The target is YEATS domain-containing protein 4.

Target sequence: MFKKMAEFGPDSGGRVKGVTIVKPIVFGNVARYFGKKREDDGHTHQWTVYVKPYRNEDMSAYVKKIQFKLHESYGNPLRVVTKPPYEITETGWGEFEIIIKIFFIDPNERPVTLYHLLKLFQSDSSAMPKKTVVSEFYDEMIFQDPTAMMQQLLNTTRQLTLGAYKHETEFAELELRTREKLESAKKKTSLEITELKERLKASRENINFLKGEIRRLEEDDQMKEH

Starting minibinder sequence: MKRVMTLEEIKELYEETKAAKDSGDLARMRKAIEKLFERLEKLVGEYELYRFNHLRDNIDYRELPKPQLKFFIEQLLFVLEYVIRRAEEEER

The predicted pose of the binder on its target:
């Protein structure tokens, strides 16, 4: 098997050492509440799960197919999309984990697996549920020491310049806010550690003082007995 | 003495409900849902369980075939996970 494939092309060479190629992606779902359940199937939401490039490019240049594995309660739960847009639209009434598997044109590159909890409801919702719920994430596909064929496909992928290309999430703003939250949490933790150390030091000093007072009182009692 | 579900009781209810789902026994699953509805009704006002209300009001679990009944229980387990998280935060 391996010998037959190695004989057939100038681009069937081995892996290119020392090369790392990163392809940023966005994946997740949007969901919309109908306002009431449908009479024929009881479904309450329409949702779309997807994978798309972070920057507008043609992923089909290096992606062979993307599989979306839905909950077993759906007919034909293993859904396959071979051309962009890589998305599945369905209806339902419940949340579940979707397993997303990205297969590459070069079969020698291992597929990428993503796990996405389909969101229909906001996590910390107040009194009124939102009509539209978005749950999407930034991630990166990392190709370490890719095959020569895969390196060429990844490096020559053309960015598409047509129209507005936006994500539902402002990822640059989210990164800044998350960094600020992380720095604030680090400060709080550091202050708590400092406070605990000071309390420990004070407690140790008090114990040493009391030990000294006990020893002094025991010496005084011995002198009085004389 | 006030009967409020402790964190341990909520966690026990979670494991019991999950075990019922994993058993595949329809009668056991329906009994677990009935018990969970009874218990969570007492907590709804405290935790503002809007997802629970959605499931209760829109889905008649008694008419669901087994795959959808398992799926319904999974949704209720998500509600219990939320309640457990809230109860853990309150004990800090």
């Amino acid at each position: 098997m391996f010998k037959k494939m190695a004989e057939f092309g100038p681009d069937s060479g081995g892996r290119v050492k020392g090369v790392t190629i990163v392809k940023p992606i966005v994946f997740g779902n949007v969901a919309r509440y109908f306002g009431k359940k449908r009479e024929d199937d009881g479904h309450t939401h329409q949702w779309t799960v997807y994978v798309k490039p972070y920057r507008n490019e043609d992923m089909s240049a290096y992606v062979k197919k993307i599989q979306f594995k839905l909950h077993e309660s759906y007919g034909n739960p293993l859904r396959v999309v071979t051309k962009p847009p890589y998305e599945i639209t369905e209806t339902g009434w419940g949340e579940f984990e979707i397993i997303i598997k990205i297969f590459f044109i070069d079969p020698n590159e291992r597929p990428v697996t993503l796990y996405h909890l389909l969101k229909l409801f906001q996590s910390d919702s107040s009194a009124m549920p939102k009509k539209t719920v978005v749950s999407e994430f930034y991630d990166e596909m990392i190709f370490q020491d890719p095959t020569a064929m895969m390196q060429q496909l990844l490096n020559t992928t053309r960015q598409l310049t047509l129209g507005a290309y936006k994500h539902e999430t402002e990822f640059a703003e989210l990164e800044l806010r998350t960094r600020e939250k992380l720095e604030s949490a680090k400060k709080k933790t550091s202050l708590e550690i400092t406070e605990l150390k000071e309390r420990l030091k004070a407690s140790r000093e008090n114990i040493n003082f009391l030990k000294g007072e006990i020893r002094r009182l025991e010496e005084d009692d011995q002198m009085k007995e004389h | 003495m006030k009967r409020v579900m402790t964190l341990e009781e909520i966690k026990e209810l979670y494991e019991e409900t999950k075990a019922a789902k994993d058993s595949g026994d329809l009668a056991r699953m329906r009994k677990a849902i009935e018990k969970l509805f009874e218990r969570l009704e007492k907590l709804v006002g405290e935790y503002e369980l809007y997802r629970f209300n959605h499931l209760r009001d829109n889905i008649d679990y008694r008419e669901l075939p087994k795959p959808q009944l398992k799926f319904f229980i999974e949704q209720l387990l998500f509600v219990l996970e939320y309640v457990i998280r809230r109860a853990e935060e309150e004990e800090r």

All structures and changes in binding described here are predictions, not measurements.

Problem 1. Phe72, in the binder's fourth helix, rests against the target's Trp93. What does the substitution F72E do?

Solution. Predicted affinity falls, and the starting design remains the parent sequence. The model cannot place this variant reliably on the target. A charged carboxylate is probably a poor replacement for a nonpolar ring beside tryptophan.

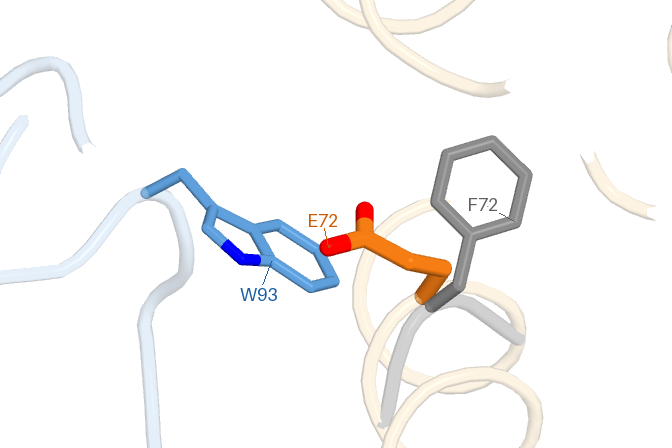
F72E near target Trp93, overlaid on the parent's pose, with the old side chain gray, the new one orange and the target blue. Here and below, any dashes link polar atoms that lie close in one sampled model; some don't hold up in repeat predictions, and the text doesn't count them.

Problem 2. In helix 4, binder Gln68 touches target Ser73 and hydrogen-bonds to its backbone, while binder Glu74 hydrogen-bonds to target His71. How does Q68Y/E74H fare?

Solution. Predicted affinity is about the same, so the parent sequence stays. Tyr68 preserves both interactions with Ser73, but His74 finds no lasting partner. Elsewhere, binder His54 and Asn58 gain packing while Leu55 and Pro67 lose theirs. The gains and losses may simply cancel.

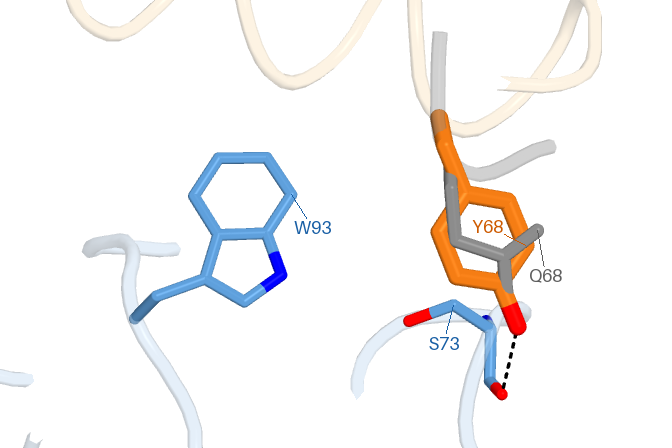
Q68Y with target Ser73 and Trp93.

Problem 3. Binder Gln75, in helix 4, lies against target Trp93, Gly94 and Glu95 and hydrogen-bonds to the Glu95 backbone. What follows from shortening it with Q75N?

Solution. The variant is favored by the calculation and becomes the parent sequence. Asn75 retains the Gly94 contact and the hydrogen bond, and binder Pro67 now reaches target Glu72. An amide shorter by one methylene may fit this close approach to the target backbone more comfortably.

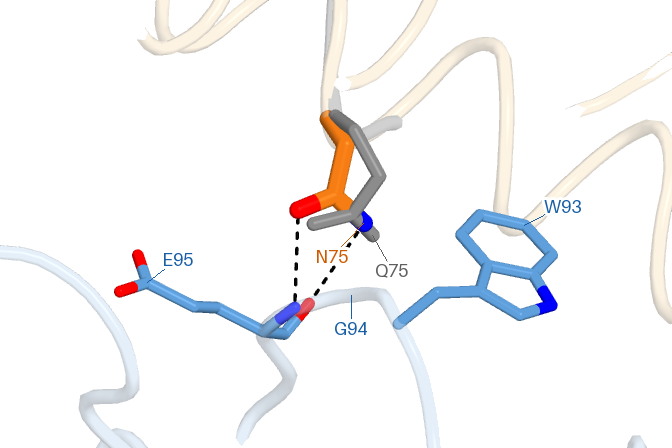
Q75N with target Trp93, Gly94 and Glu95.

Problem 4. Binder Asn75 now sits against target Gly94, bonded to the backbone of Glu95. What happens with N75Y?

Solution. Predicted affinity falls sharply, and Asn75 is kept. No dependable bound arrangement emerges. The likely explanation is that a bulky phenol cannot fit where the small amide meets the target's main chain.

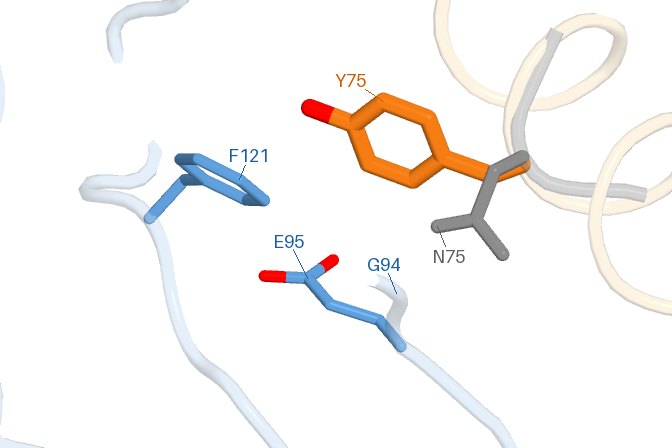
N75Y overlaid on the parent's pose, with target Gly94, Glu95 and Phe121.

Problem 5. Histidine is smaller than tyrosine and can donate or accept hydrogen bonds. How does N75H do at the same binder site, beside target Gly94 and Glu95?

Solution. It is strongly disfavored by the calculation, leaving the parent sequence unchanged. The modelled complex is again uncertain. Hydrogen-bonding ability alone seems insufficient, perhaps because even this ring is too wide or points its nitrogens unsuitably.

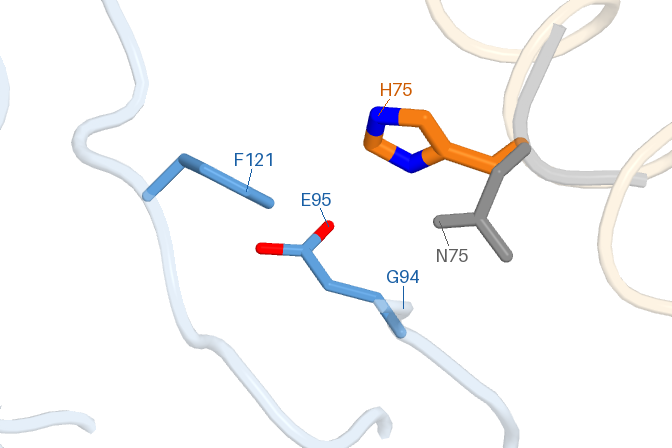
N75H overlaid on the parent's pose, with target Gly94, Glu95 and Phe121.

Problem 6. In helix 3, binder His54 touches target Thr44 and Phe121 and hydrogen-bonds to the backbone of Trp93. What is the effect of H54F?

Solution. Predicted affinity rises, and Phe54 is carried forward. The phenyl ring cannot make the hydrogen bond, but it keeps Thr44 and Phe121 and adds target Tyr33 and His45. Binder Pro67 loses its contact with target Glu72. This largely aromatic patch appears to reward broad nonpolar packing more than the polar bond.

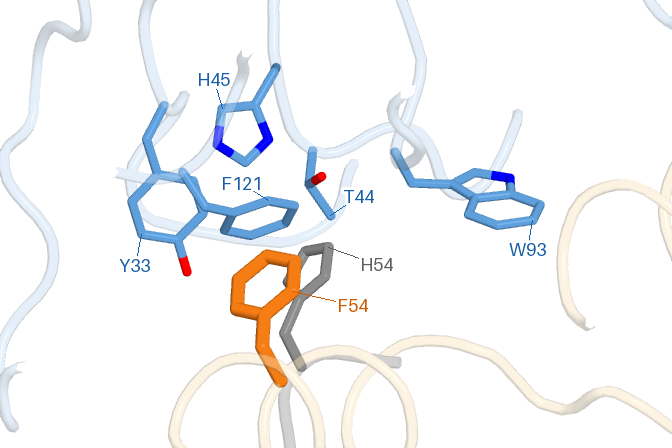
H54F with target Tyr33, Thr44, His45, Trp93 and Phe121.

Problem 7. Binder Pro67, in helix 4, leans on target Ser73, and binder Glu74 bonds to target His71. How does P67Q/E74N compare with the parent sequence?

Solution. By the model, it is less likely to bind, and it is dropped. Gln67 meets target Glu72 instead of Ser73, while Asn74 makes no consistent contact. Losing the His71 bond is a plausible cause, although the pair does not separate the two effects.

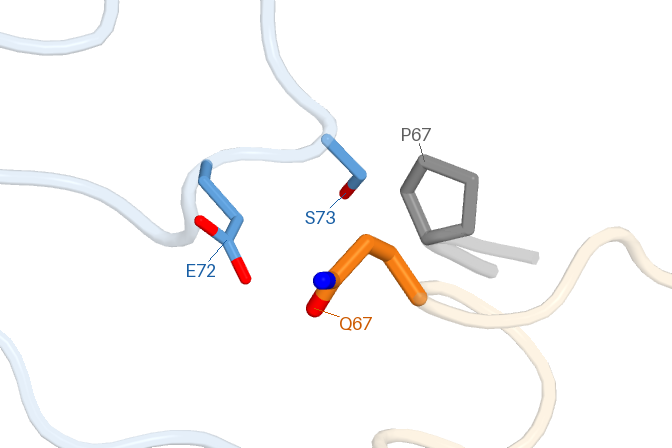
P67Q with target Glu72 and Ser73.

Problem 8. Binder Arg51, in helix 3, touches target Phe121 and forms a salt bridge with Glu95, but also lies near the target's positive Lys119. What does R51Q do?

Solution. Predicted affinity hardly moves, so the parent sequence keeps Arg51. Gln51 contacts only Phe121. Removing the charge takes away an attraction and a repulsion together, which may explain the even result.

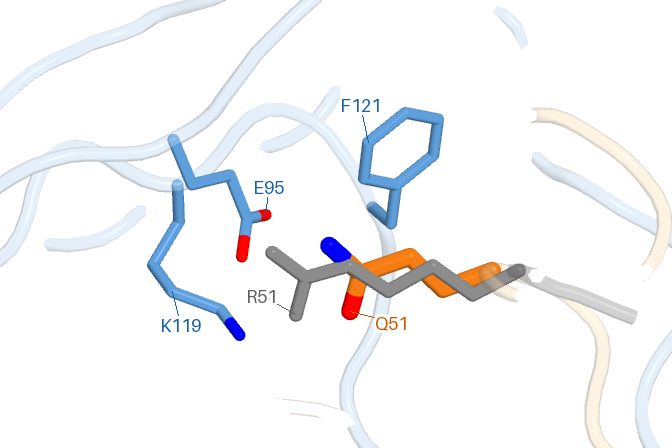
R51Q with target Glu95, Lys119 and Phe121.

Problem 9. Binder Glu74 still hydrogen-bonds to target His71. What happens when E74H is made alone?

Solution. Predicted affinity decreases, and Glu74 stays. His74 loses the bond and only grazes target Glu95 and Phe96, suggesting that the carboxylate's bond to His71 is useful. In Q68Y/E74H, the second substitution or the different parent may have masked this cost.

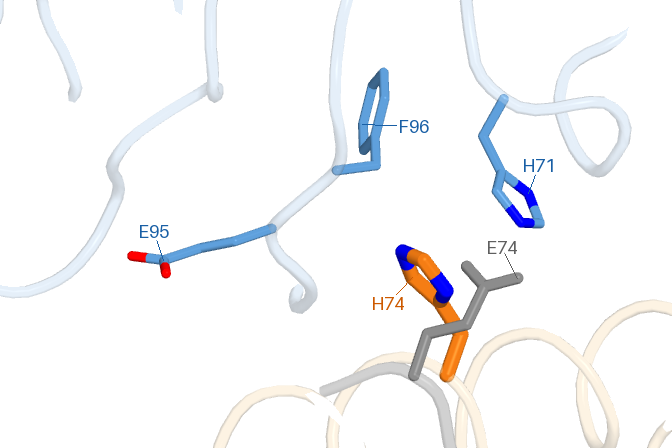
E74H with target His71, Glu95 and Phe96.

Problem 10. Binder Phe54 nestles among target Tyr33, Thr44, His45 and Phe121, while binder Asn75 meets target Gly94 and the Glu95 backbone. What comes of F54S/N75S?

Solution. The variant is far less likely to bind, by the model, and is discarded. Its position on the target cannot be assigned with confidence. Serine is probably too small to fill the aromatic patch and may be too short to reach the backbone, but the share of each substitution is unknown.

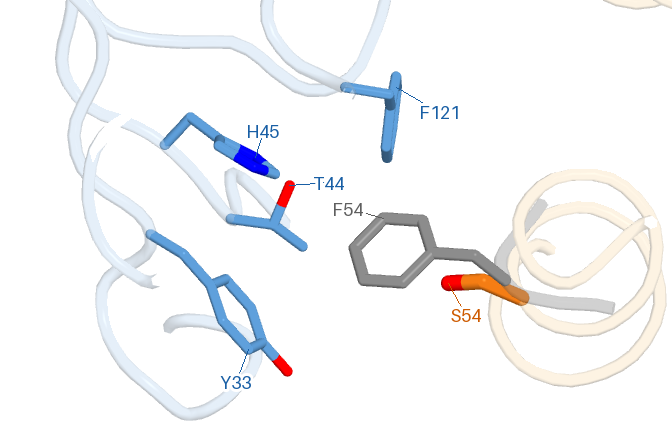
F54S overlaid on the parent's pose, with target Tyr33, Thr44, His45 and Phe121.

Problem 11. Along helix 4, binder Phe72 contacts target Trp93, and binder Phe78 contacts target Glu95 and Leu117. How does F72M/F78L fare?

Solution. Predicted affinity increases, and both substitutions enter the parent sequence. Met72 maintains the Trp93 contact, whereas Leu78 only brushes Glu95. Binder Glu48 now reaches target Ser125, and binder Tyr50 and Arg51 engage target Asp124, although binder Leu64 leaves Trp93. Less bulky nonpolar side chains may let the helices settle differently, but this variant cannot credit either one alone.

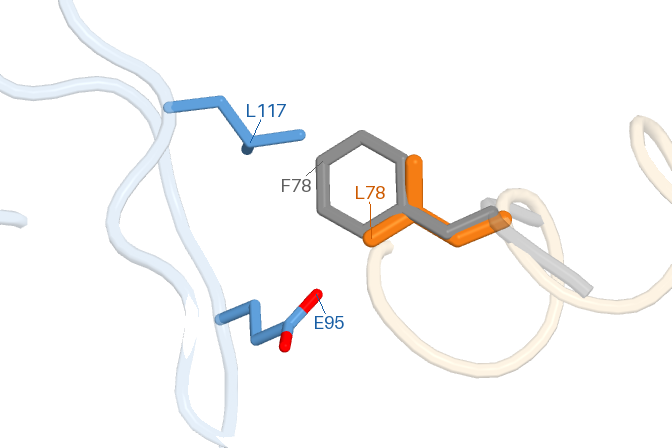
F78L with target Glu95 and Leu117.

Problem 12. Binder Glu48, in a loop, touches target Ser125. Binder Arg51 forms salt bridges with target Glu95 and Asp124 and touches Phe121, with Lys119 nearby. What does E48F/R51V do?

Solution. The calculation shows no clear preference, so the parent sequence stands. Phe48 has no stable partner, and Val51 retains only Phe121. Binder Tyr50 and Tyr82 lose interactions with Asp124, and binder Gln68 loses a hydrogen bond to target Trp93. These losses do not explain the level outcome, though relief of the Lys119 repulsion may compensate.

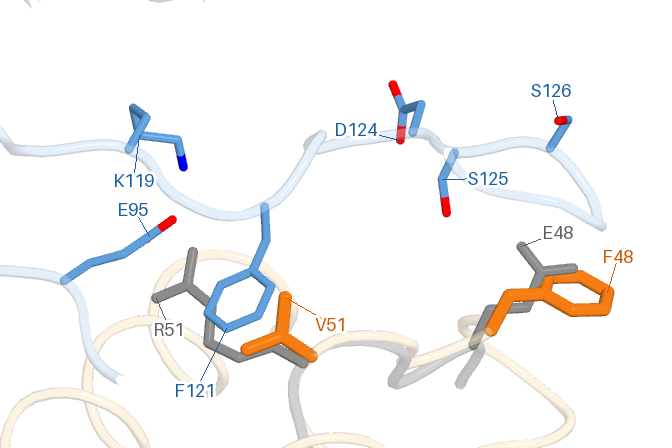
E48F/R51V with target Glu95, Lys119, Phe121, Asp124 and Ser125.

Problem 13. Binder Tyr50, in helix 3, lies against target Phe121 and Pro129, and its backbone hydrogen-bonds to that of target Asp124. What is the effect of Y50R?

Solution. It is disfavored by the calculation, and Tyr50 is retained. Arg50 bonds to the Asp124 backbone but gives up the ring's packing. Binder Arg51 also loses its salt bridge to Asp124, and Gln68 its bond to target Trp93. A flexible cation probably suits the nonpolar Phe121 and Pro129 less well than a ring does.

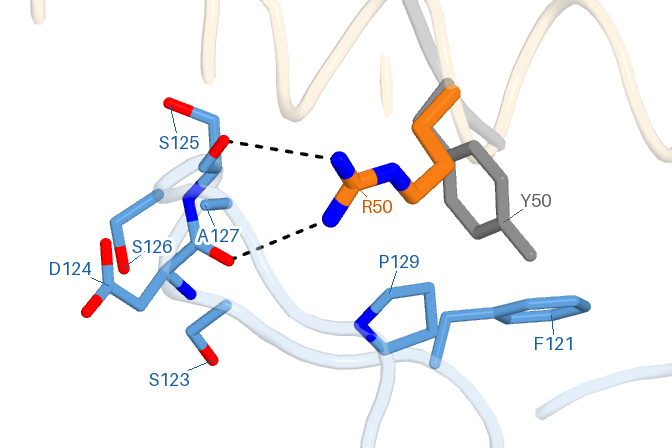
Y50R with target Phe121, Asp124, Pro129 and nearby residues.

Problem 14. Binder Arg51 pairs with target Glu95 and Asp124, next to Phe121 and Lys119. Binder Pro67 now makes only glancing contact with target Ser73. How does R51Q/P67I fare?

Solution. By the model, this variant is more likely to bind, and it becomes the parent sequence. Gln51 keeps only Phe121, while Ile67 covers target Glu72 and Ser73. Binder Leu64 returns to target Trp93 and binder Leu78 closes on Glu95, as contacts with Asp124 are lost. Because R51Q alone was neutral, isoleucine's added packing is the likelier cause, although that comparison used an earlier parent.

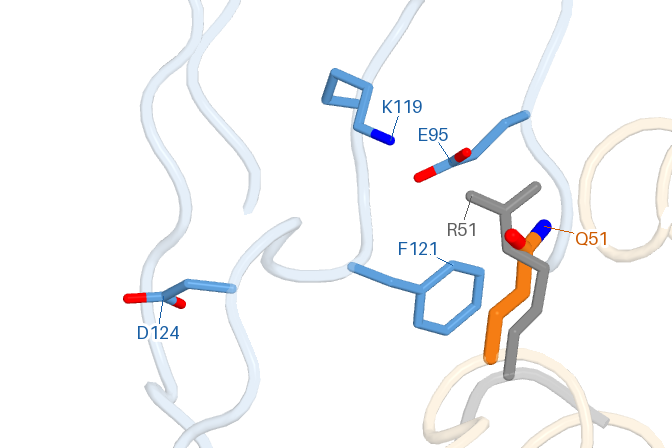
R51Q with target Glu95, Lys119, Phe121 and Asp124.

Problem 15. Binder Phe54 contacts target Tyr33, Thr44, His45 and Phe121. What happens when F54M exchanges its ring for a flexible nonpolar chain?

Solution. Predicted affinity falls, so Phe54 stays. Met54 reaches Tyr33 and Phe121 but misses Thr44 and His45, and binder Glu48, Leu64 and Gln68 lose interactions too, though Asn58 gains one. The patch seems to need the breadth of a flat ring as well as hydrophobicity.

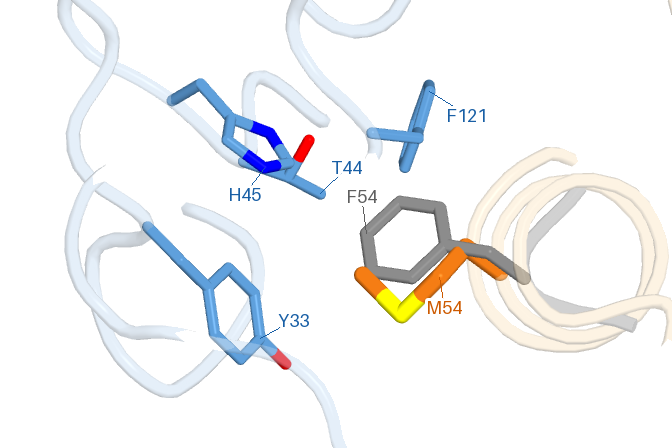
F54M with target Tyr33, Thr44, His45 and Phe121.

Problem 16. Binder Phe71, in helix 4, touches target His71, Trp93, Gly94, Glu95 and Phe96. What follows from F71G?

Solution. The calculation disfavors it, and the parent sequence is unchanged. Gly71 merely skims His71 and Trp93, and a new salt bridge from binder Lys70 to target Glu72 does not make up the difference. Removing the ring probably leaves a gap, and glycine may also loosen the helix.

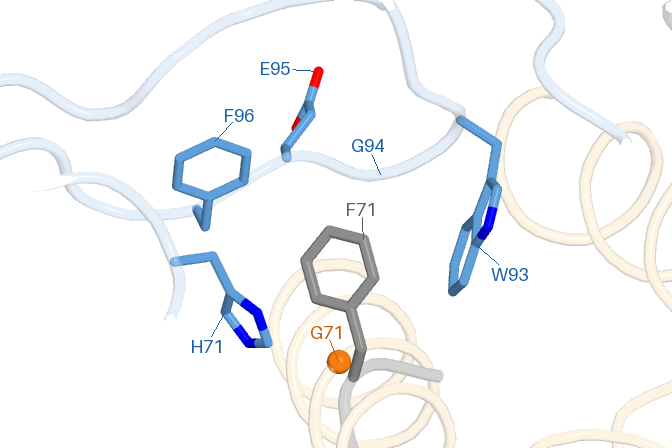
F71G with target His71, Trp93, Gly94, Glu95 and Phe96.

Problem 17. Binder Leu78 now rests against target Glu95 and Leu117. What does L78F, which restores the starting residue, do?

Solution. Predicted affinity decreases, and Leu78 is kept. Phe78 touches Leu117 but not Glu95, so leucine seems the better fit for this space. That supports a role for F78L in the earlier paired gain, while the contribution of Met72 remains unresolved.

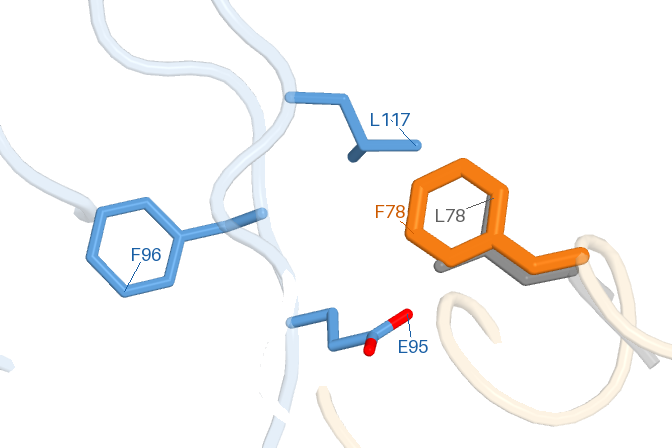
L78F with target Glu95, Phe96 and Leu117.

The best design overall carries R51Q/H54F/P67I/F72M/Q75N/F78L. The calculation favors it far above the starting design and models its interface with confidence.

Final sequence: MKRVMTLEEIKELYEETKAAKDSGDLARMRKAIEKLFERLEKLVGEYELYQFNFLRDNIDYRELPKIQLKFMIENLLLVLEYVIRRAEEEER

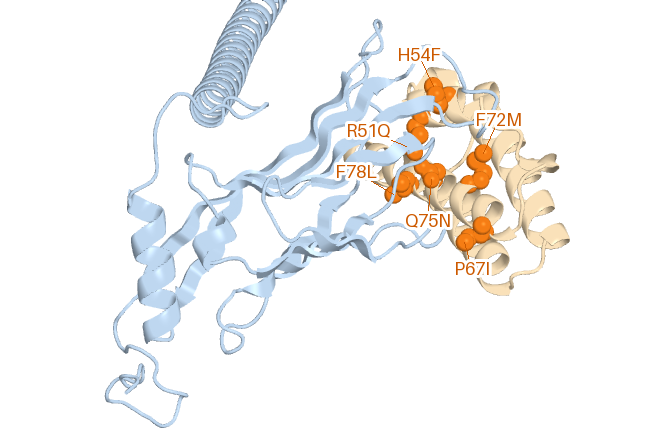
The final complex, with the target pale blue, the binder pale orange and side chains that differ from the start as orange spheres.

The predictions favor a binder with two aromatic anchors: Phe54 against target Tyr33, Thr44, His45 and Phe121, and Phe71 against target His71 and the stretch from Trp93 to Phe96. They also favor a short amide at binder position 75 for the target's Glu95 backbone, and glutamate at 74 for target His71. Nonpolar binder residues complete the interface, with Leu55, Ile59, Leu64 and Met72 around target Trp93, Ile67 over target Glu72 and Ser73, and Leu78 beside target Leu117. Salt bridges from binder position 51 appear dispensable.

In the binder, the predictions argue against rings at 75, glutamate at 72, arginine at 50, histidine at 74, phenylalanine at 78, and giving up either aromatic anchor.